# Nanobody variants against Virulence factor domain-containing protein

Target, Virulence factor domain-containing protein: MAEVTVVFWRDIPAQVIVGKGRRGAKVQLTERFEQAIDRCAMKIGAKDADAYLAEWRKAPPYEAEGEQEDVARREAARLEAEYDTERLKALIASDGWAKA

Starting nanobody (numbered sequentially, not by an antibody scheme): QVQLQESGGGLVQPGGSLRLSCAASGFTYHFYVMSWVRQAPGEGREWVSGILTGGGKIDYADSVKGRFTIARDNVKNTLYLLMDSLKSDDTAVYYCAKTFLPSKFLSDSEYDSWGQGTQVTVSS

Predicted structure:
Amino acid sequence: MAEVTVVFWRDIPAQVIVGKGRRGAKVQLTERFEQAIDRCAMKIGAKDADAYLAEWRKAPPYEAEGEQEDVARREAARLEAEYDTERLKALIASDGWAKA
Amino acid sequence: QVQLQESGGGLVQPGGSLRLSCAASGFTYHFYVMSWVRQAPGEGREWVSGILTGGGKIDYADSVKGRFTIARDNVKNTLYLLMDSLKSDDTAVYYCAKTFLPSKFLSDSEYDSWGQGTQVTVSS
């Protein structure tokens, strides 16, 4: 079992980390996630760096079966599929938050 | 294509000053981190300073604090490193680097883009 942590800005994922420390596997999600985060962050305004930085978070870790590098690629692929174009548009429209 | 191009290096005597520039292009993000990272001969890379472009938050390595100043010109999309009171220990190739993620999530191998570097030599 490998420990998986997903890094989010608000409710938009950006990176998958598997394992701990410098020796863990990390996969950054594709550019469309970064573009979504940047669009939402502009609505906060460029003059509040602390507010922008405070929205970065690690989700509670979870376990997945497999080797670290394989798990990282698999979980990143799952997030890429889950957060399709329509879901990212909805997140942008709600300032980076998933609606309840 | 992201492009980072450093300039302004050279030979300077101890106690001297230099200003490094890094011209950035090929991306349109408003919130990202620009850093200066240096590598002395036979050494690993050492982070020097960084700035969050969207809010201007700045930090420095202890070894350069008080002597180096990082700044950014948003209009020209250019990063600067003003180096004062230079010492022989500051001799290195200085690289400009860019990343989207904040430093608390990075290792040295996770910068998105690097420039080619500019040589700074401090010698009498």
């Amino acid at each position: 079992m490998a420990e998986v942590t997903v890094v989010f800005w608000r409710d938009i994922p950006a990176q998958v980390i598997v394992g701990k420390g410098r020796r863990g596997a990390k996969v950054q999600l594709t550019e469309r996630f970064e573009q979504a985060i940047d669009r939402c962050a502009m609505k906060i305004g460029a003059k509040d760096a602390d507010a922008y930085l405070a929205e970065w978070r690690k989700a509670p870790p979870y376990e997945a079966e497999g080797e670290q590098e394989d798990v990282a690629r698999r979980e990143a692929a799952r997030l890429e599929a889950e957060y399709d174009t329509e879901r990212l548009k909805a997140l942008i429209a709600s300032d980076g938050w998933a609606k309840a | 294509q992201v492009q980072l191009q450093e300039s302004g290096g050279g030979l300077v005597q101890p106690g001297g000053s230099l200003r490094l520039s890094c011209a950035a292009s090929g991306f349109t993000y408003h919130f990202y981190v620009m850093s200066w990272v240096r590598q002395a001969p036979g050494e690993g890379r050492e982070w020097v300073s960084g700035i969050l472009t969207g809010g201007g938050k700045i930090d420095y390595a202890d070894s350069v604090k008080g002597r180096f100043t990082i700044a950014r010109d948003n209009v020209k999309n250019t990063l600067y490193l003003l180096m004062d009171s230079l010492k022989s220990d500051d001799t290195a190739v200085y690289y400009c680097a860019k990343t989207f993620l904040p430093s608390k999530f990075l290792s040295d191998s996770e910068y998105d883009s690097w420039g080619q570097g500019t040589q700074v030599t401090v010698s009498s």

All structures and effects described here were predicted computationally and, though plausible, have not been verified by experiment.

## Candidate 1: H30M

In the binder's CDR1, H30 touched target M42 and hydrogen-bonded to target D38 through both backbone and side chain. Methionine gave a predicted gain, and this candidate became the parent, the design on which further mutations were made. M30 kept the backbone bond and lay against target M42, G45 and A46, while neighbouring binder F31 shifted toward target A49 and lost its bond to D38. Broader nonpolar contact may have outweighed the lost hydrogen bonding.

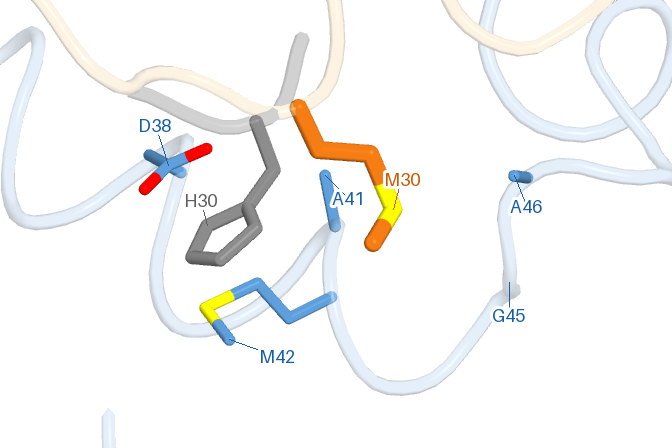
H30M, with the old side chain gray, the new one orange, and target D38, A41, M42, G45 and A46 blue. Here and below, any dashes link polar atoms that lie close in one sampled model; only those that persist from model to model count as bonds in the text.

## Candidate 2: M30Q

The parent's M30 rested against target M42, G45 and A46, its backbone bonded to D38. With glutamine, predicted affinity was lower, so methionine stayed. Q30 retained the backbone bond and M42 but no longer reached G45 or A46. Glutamine is similar in length to methionine, but its polar amide probably suited this patch less well.

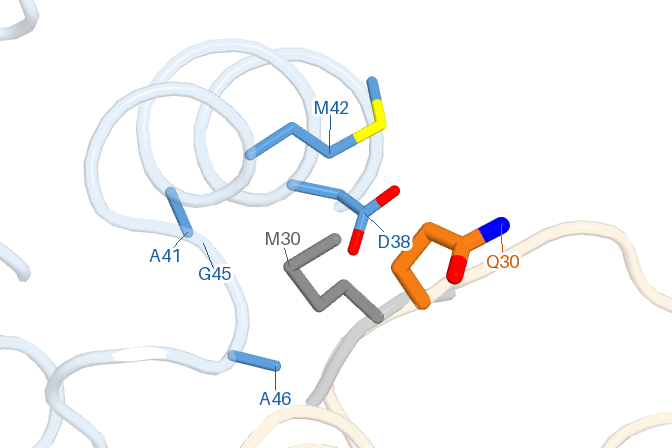
M30Q beside target D38, M42, G45 and A46.

## Candidate 3: L101I+S109Q

In CDR3, binder L101 contacted target Q15 and W56, whereas S109 had no lasting partner. The pair was predicted to improve binding, and both mutations were carried forward. I101 added target A14 and Q28, Q109 remained uninvolved, and binder F31 regained its backbone bond to target D38 as M30 left target G45. Isoleucine's branching may fit the target's strands better, although neither mutation was tested alone.

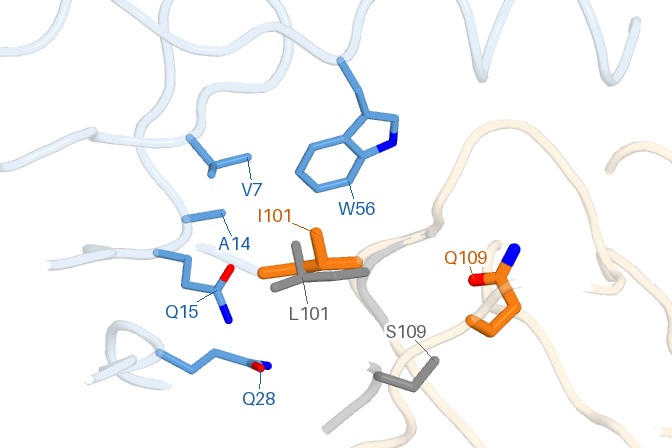
L101I+S109Q with target V7, A14, Q15, Q28 and W56.

## Candidate 4: M30H

Binder M30 now touched target M42 and held its backbone bond to D38. Restoring histidine produced a predicted loss, leaving the parent unchanged. H30 kept those contacts and added a side-chain hydrogen bond to D38, and binder Y29 picked up target E31. The contacts alone did not explain the loss.

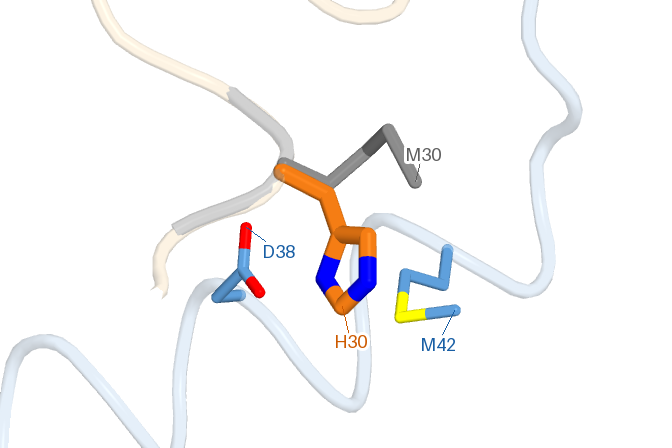
M30H next to target D38 and M42.

## Candidate 5: I101F

The binder's I101 sat against target strand residues A14, Q15, Q28 and W56. The phenylalanine variant was expected to be a much weaker binder and was dropped. F101 lost only Q15, so the size of the penalty may reflect a rigid ring fitting poorly where a smaller aliphatic group had sat.

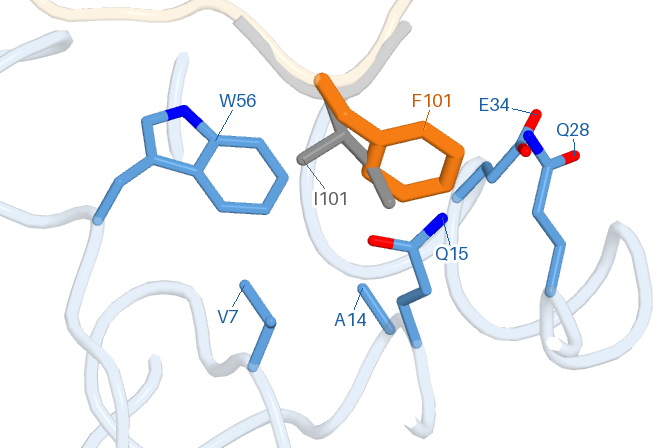
I101F among target A14, Q15, Q28 and W56.

## Candidate 6: F100N

F100, in the binder's CDR3, spanned target helix residues E34 and I37 and strand residue W56. Asparagine caused a large predicted loss and was not kept. N100 touched only target Q28, and adjacent I101 traded target A14 for V7. A small polar side chain probably could not cover the hydrophobic surface of I37 and W56.

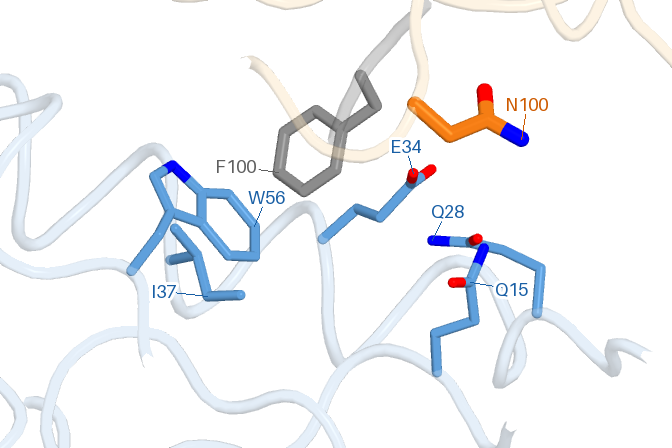
F100N with target Q28, E34, I37 and W56.

## Candidate 7: F31W+L52F

Binder F31 contacted target A41, M42 and Y52 and made a backbone bond to D38, while L52 in CDR2 met target A49, Y52 and L53. Enlarging both was predicted to impair binding, so the parent stood.

F52 had the same partners as leucine, but W31 gave up D38 and M42 for target G45 and A49. Binder M30 also lost D38 and M42, although a salt bridge formed between binder K98 and target E34. The extra bulk may have displaced CDR1, but the two mutations' effects could not be separated.

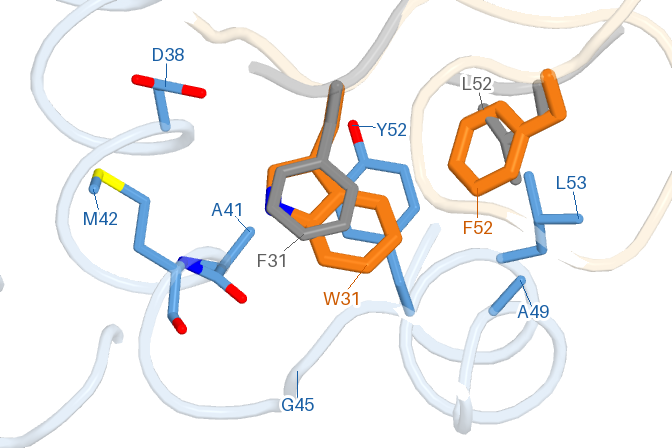
F31W+L52F with target D38, A41, M42, G45, A49, Y52 and L53.

## Candidate 8: K57I

K57, in the binder's CDR2, formed a salt bridge with target D50. Predicted affinity was far lower with isoleucine, and lysine was retained. The variant could not be placed reliably on the target, so its contacts were unknown. Removing a positive charge near an acidic residue is a plausible but uncertain cause.

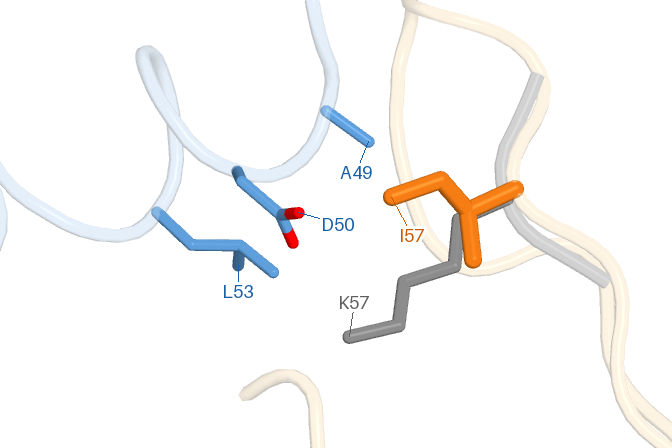
K57I laid onto the parent's pose, near target A49, D50 and L53.

## Candidate 9: G55V

Binder G55, also in CDR2, only grazed target A49. The valine variant was expected to be a stronger binder and became the new parent. V55 settled against target loop residues K47 and D48 as well as A49. Its compact nonpolar side chain likely filled space that glycine had left empty.

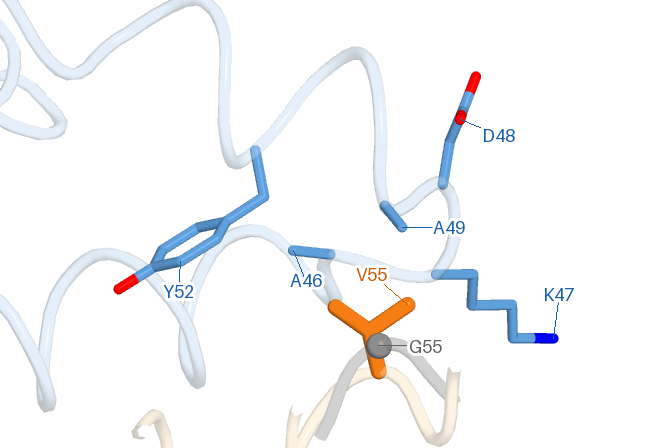
G55V beside target A46, K47, D48, A49 and Y52.

## Candidate 10: M30H

In the parent carrying V55, M30 still touched target M42 and bonded to D38 through its backbone. Histidine left predicted affinity about the same this time, and methionine was kept. H30 again added a side-chain hydrogen bond to D38. Set beside candidates 1 and 4, this suggested that methionine's advantage depended on the rest of the binder.

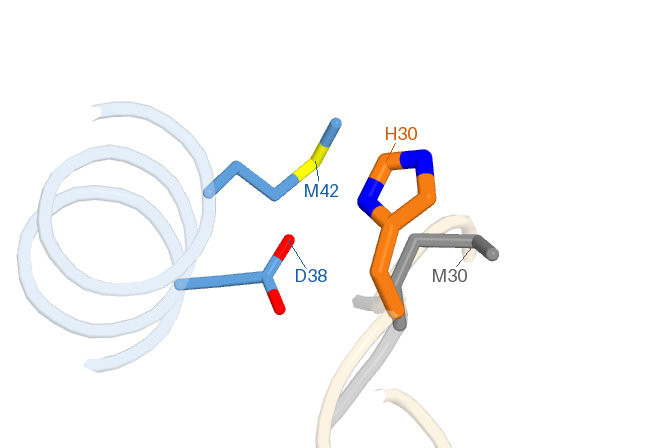
M30H with target D38 and M42.

## Candidate 11: F105D

Binder F105, in CDR3, had no persistent target contact in this parent. Aspartate made no appreciable difference to predicted binding and was not adopted. D105 likewise found no partner, while binder I101 exchanged target A14 for V7. Lying outside the main contact area probably let this position tolerate such different chemistry.

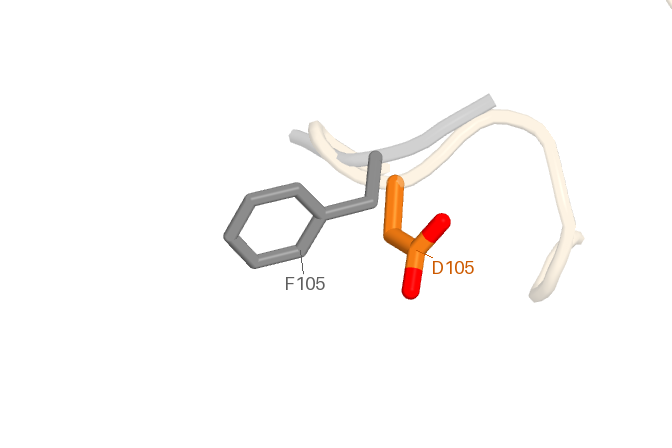
F105D, with no target residue near enough to be drawn.

## Candidate 12: V55Q

The parent's V55 lay along target K47, D48 and A49. Glutamine brought a predicted loss, so valine remained. Q55 touched target A46 and K47 and hydrogen-bonded to the K47 backbone, but it left D48 and A49, and binder F31 lost target A46. The new bond apparently did not repay the loss of valine's close fit.

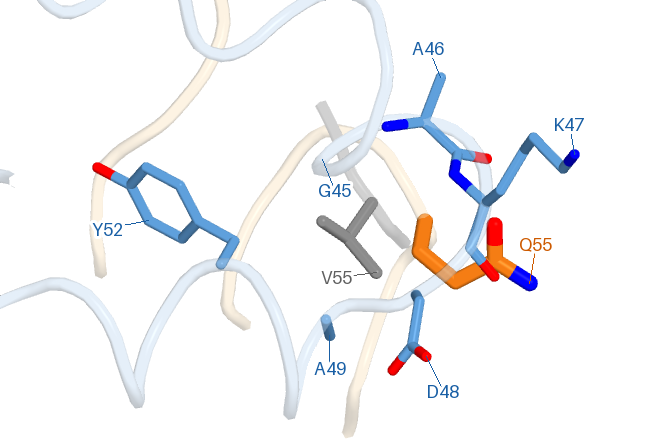
V55Q alongside target A46, K47, D48 and A49.

## Candidate 13: S103D

S103, in the binder's CDR3, made only glancing contact with target L53. Predicted affinity was essentially unchanged with aspartate, and the parent kept serine. D103 brushed L53 just as lightly, suggesting that the added charge was too peripheral to matter.

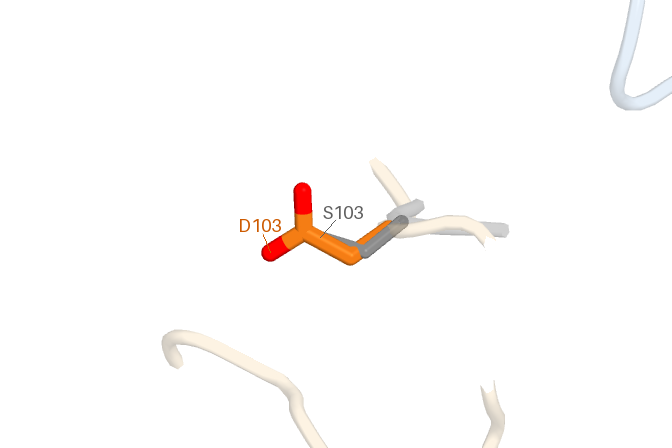
S103D, with no target residue within drawing range.

## Candidate 14: P102I

Binder P102 rested on target L53 and W56. Isoleucine was predicted to impair binding severely and was discarded. I102 contacted target Y52 and L53 but not W56. Binder I101 gained target Q28, and binder E110 lost its salt bridge to target R22. Proline's ring may both fit against W56 and hold CDR3 in a suitable shape.

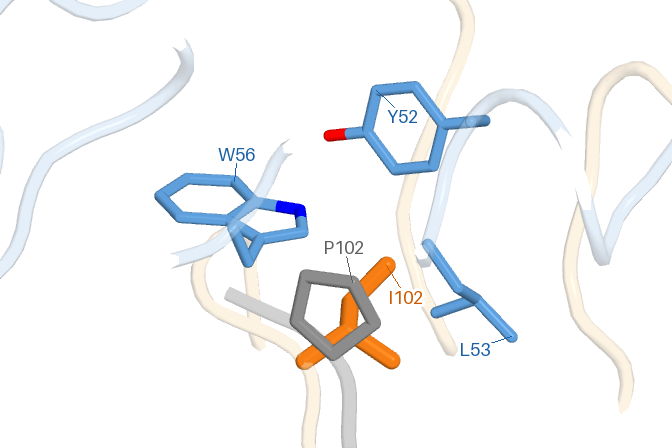
P102I against target Y52, L53 and W56.

## Candidate 15: I101V

In this parent, I101 touched target A14, Q15 and W56. Shortening it to valine was predicted to be roughly neutral, and isoleucine stayed. V101 kept only W56. A compact, beta-branched side chain against W56 may therefore matter more than reaching A14 and Q15.

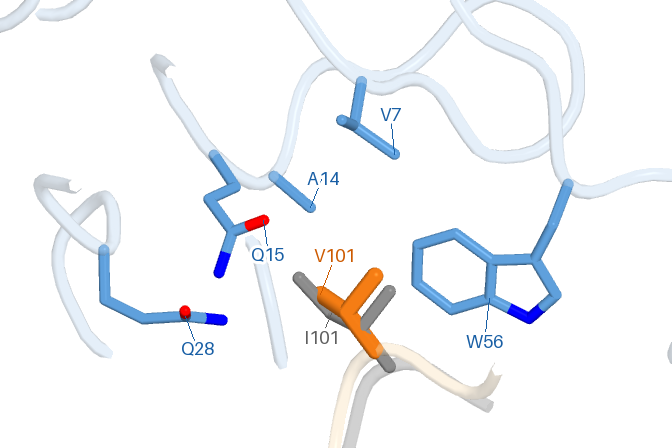
I101V near target A14, Q15, Q28 and W56.

## Candidate 16: Y29N+V55Y

Binder Y29, in CDR1, lay over target helix residues E34 and D38, and V55 met target K47, D48 and A49. Together the mutations gave a large predicted loss, and neither was kept. N29 scarcely reached the helix, whereas Y55 held valine's partners and added target A46 and Y52. Binder E110 also lost its salt bridge to target R22. Uncovering the helix was a plausible cause, but crowding by Y55 could not be excluded.

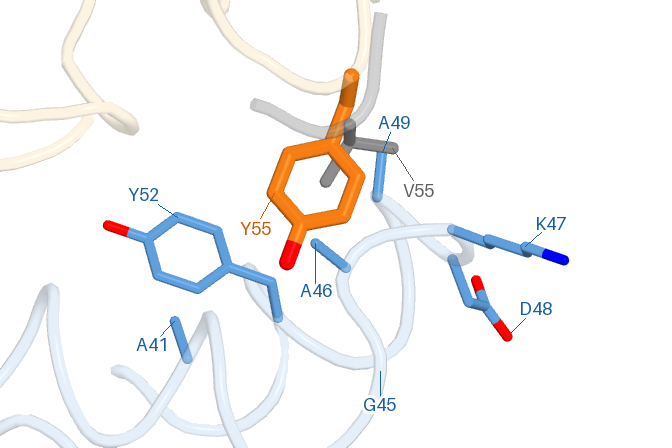
V55Y with target A46, K47, D48, A49 and Y52.

## Candidate 17: F100R

The parent's F100 contacted target E34, I37 and W56. With arginine, the candidate was expected to be a far weaker binder and was set aside. R100 formed salt bridges to target E34 and D38 but abandoned I37 and W56. Binder Y29 lost contact with D38, and binder F31 lost its backbone bond to it. As with asparagine, losing hydrophobic cover seemed costly, even with complementary charge in its place.

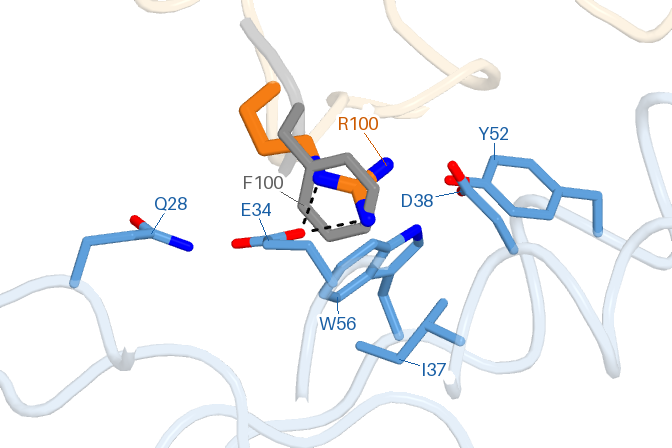
F100R among target E34, I37, D38 and W56.

## Candidate 18: F31I

Binder F31 nestled among target A41, M42, A46 and Y52, with a backbone bond to D38. Isoleucine made predicted affinity much lower, so phenylalanine was retained. I31 preserved everything except A46, and binder V55 slipped off target K47. These modest changes hardly explained so large a loss, though a flat ring may fill the site better than a branched chain.

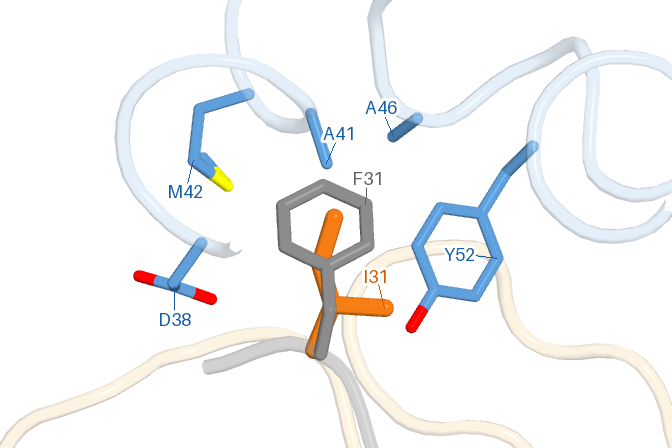
F31I with target D38, A41, M42, A46 and Y52.

## Candidate 19: M30Y+F31R

Binder M30 and F31 both made backbone bonds to target D38 and touched M42, and F31 also met target A41, A46 and Y52. The double mutation was predicted to impair binding greatly and was rejected.

The backbone bonds survived, and R31 hydrogen-bonded to the target backbone at A41 and I44, but neither residue touched M42 or A46. Binder V55 also lost target K47, and E110 its salt bridge to target R22. Reduced nonpolar contact was a likely cause, with each mutation's share unknown.

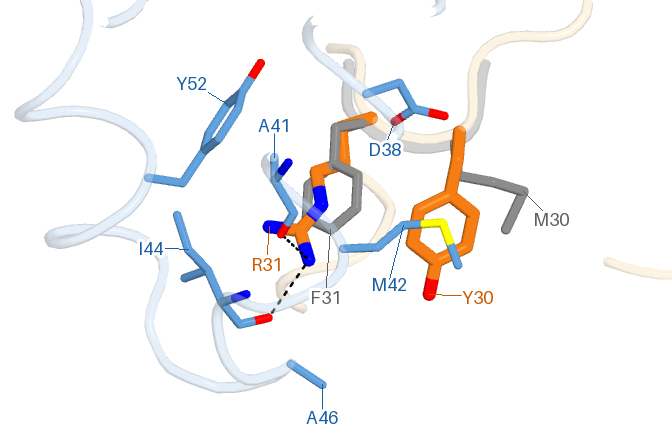
M30Y+F31R with target D38, A41, M42, I44, A46 and Y52.

## Final design and what the target wants

The best design was candidate 9, carrying H30M+G55V+L101I+S109Q. Its predicted affinity was far higher than that of the starting nanobody, and its interface was modelled with confidence.

Final sequence: QVQLQESGGGLVQPGGSLRLSCAASGFTYMFYVMSWVRQAPGEGREWVSGILTGVGKIDYADSVKGRFTIARDNVKNTLYLLMDSLKSDDTAVYYCAKTFIPSKFLSDQEYDSWGQGTQVTVSS

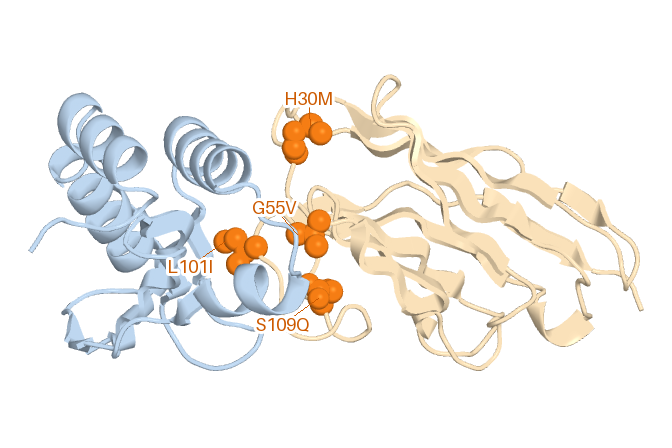
The final complex, with the target pale blue, the binder pale orange and side chains that differ from the start as orange spheres.

The predictions favored a closely fitted, largely nonpolar interface. In CDR3, this meant aromatic F100 over target I37 and W56, a compact isoleucine or valine at 101, and proline at 102 against target L53 and W56. In CDR1, they favored phenylalanine at 31 among target A41, M42, A46 and Y52, with backbone bonds from positions 30 and 31 to target D38. Methionine was the most dependable residue at 30, although histidine matched it in the final background. Binder Y29 appeared worth keeping, but was never changed alone.

In CDR2, the predictions favored valine at 55 against target K47, D48 and A49, and lysine at 57, although the final model showed that lysine touching target A49 without the D50 salt bridge. Binder positions 103 and 105 were peripheral and tolerated aspartate.

The models argued against an aromatic ring at binder position 101, enlarging 31 and 52 together, and giving up nonpolar contact at 30, 31, 55 or 100, even in exchange for new hydrogen bonds or salt bridges.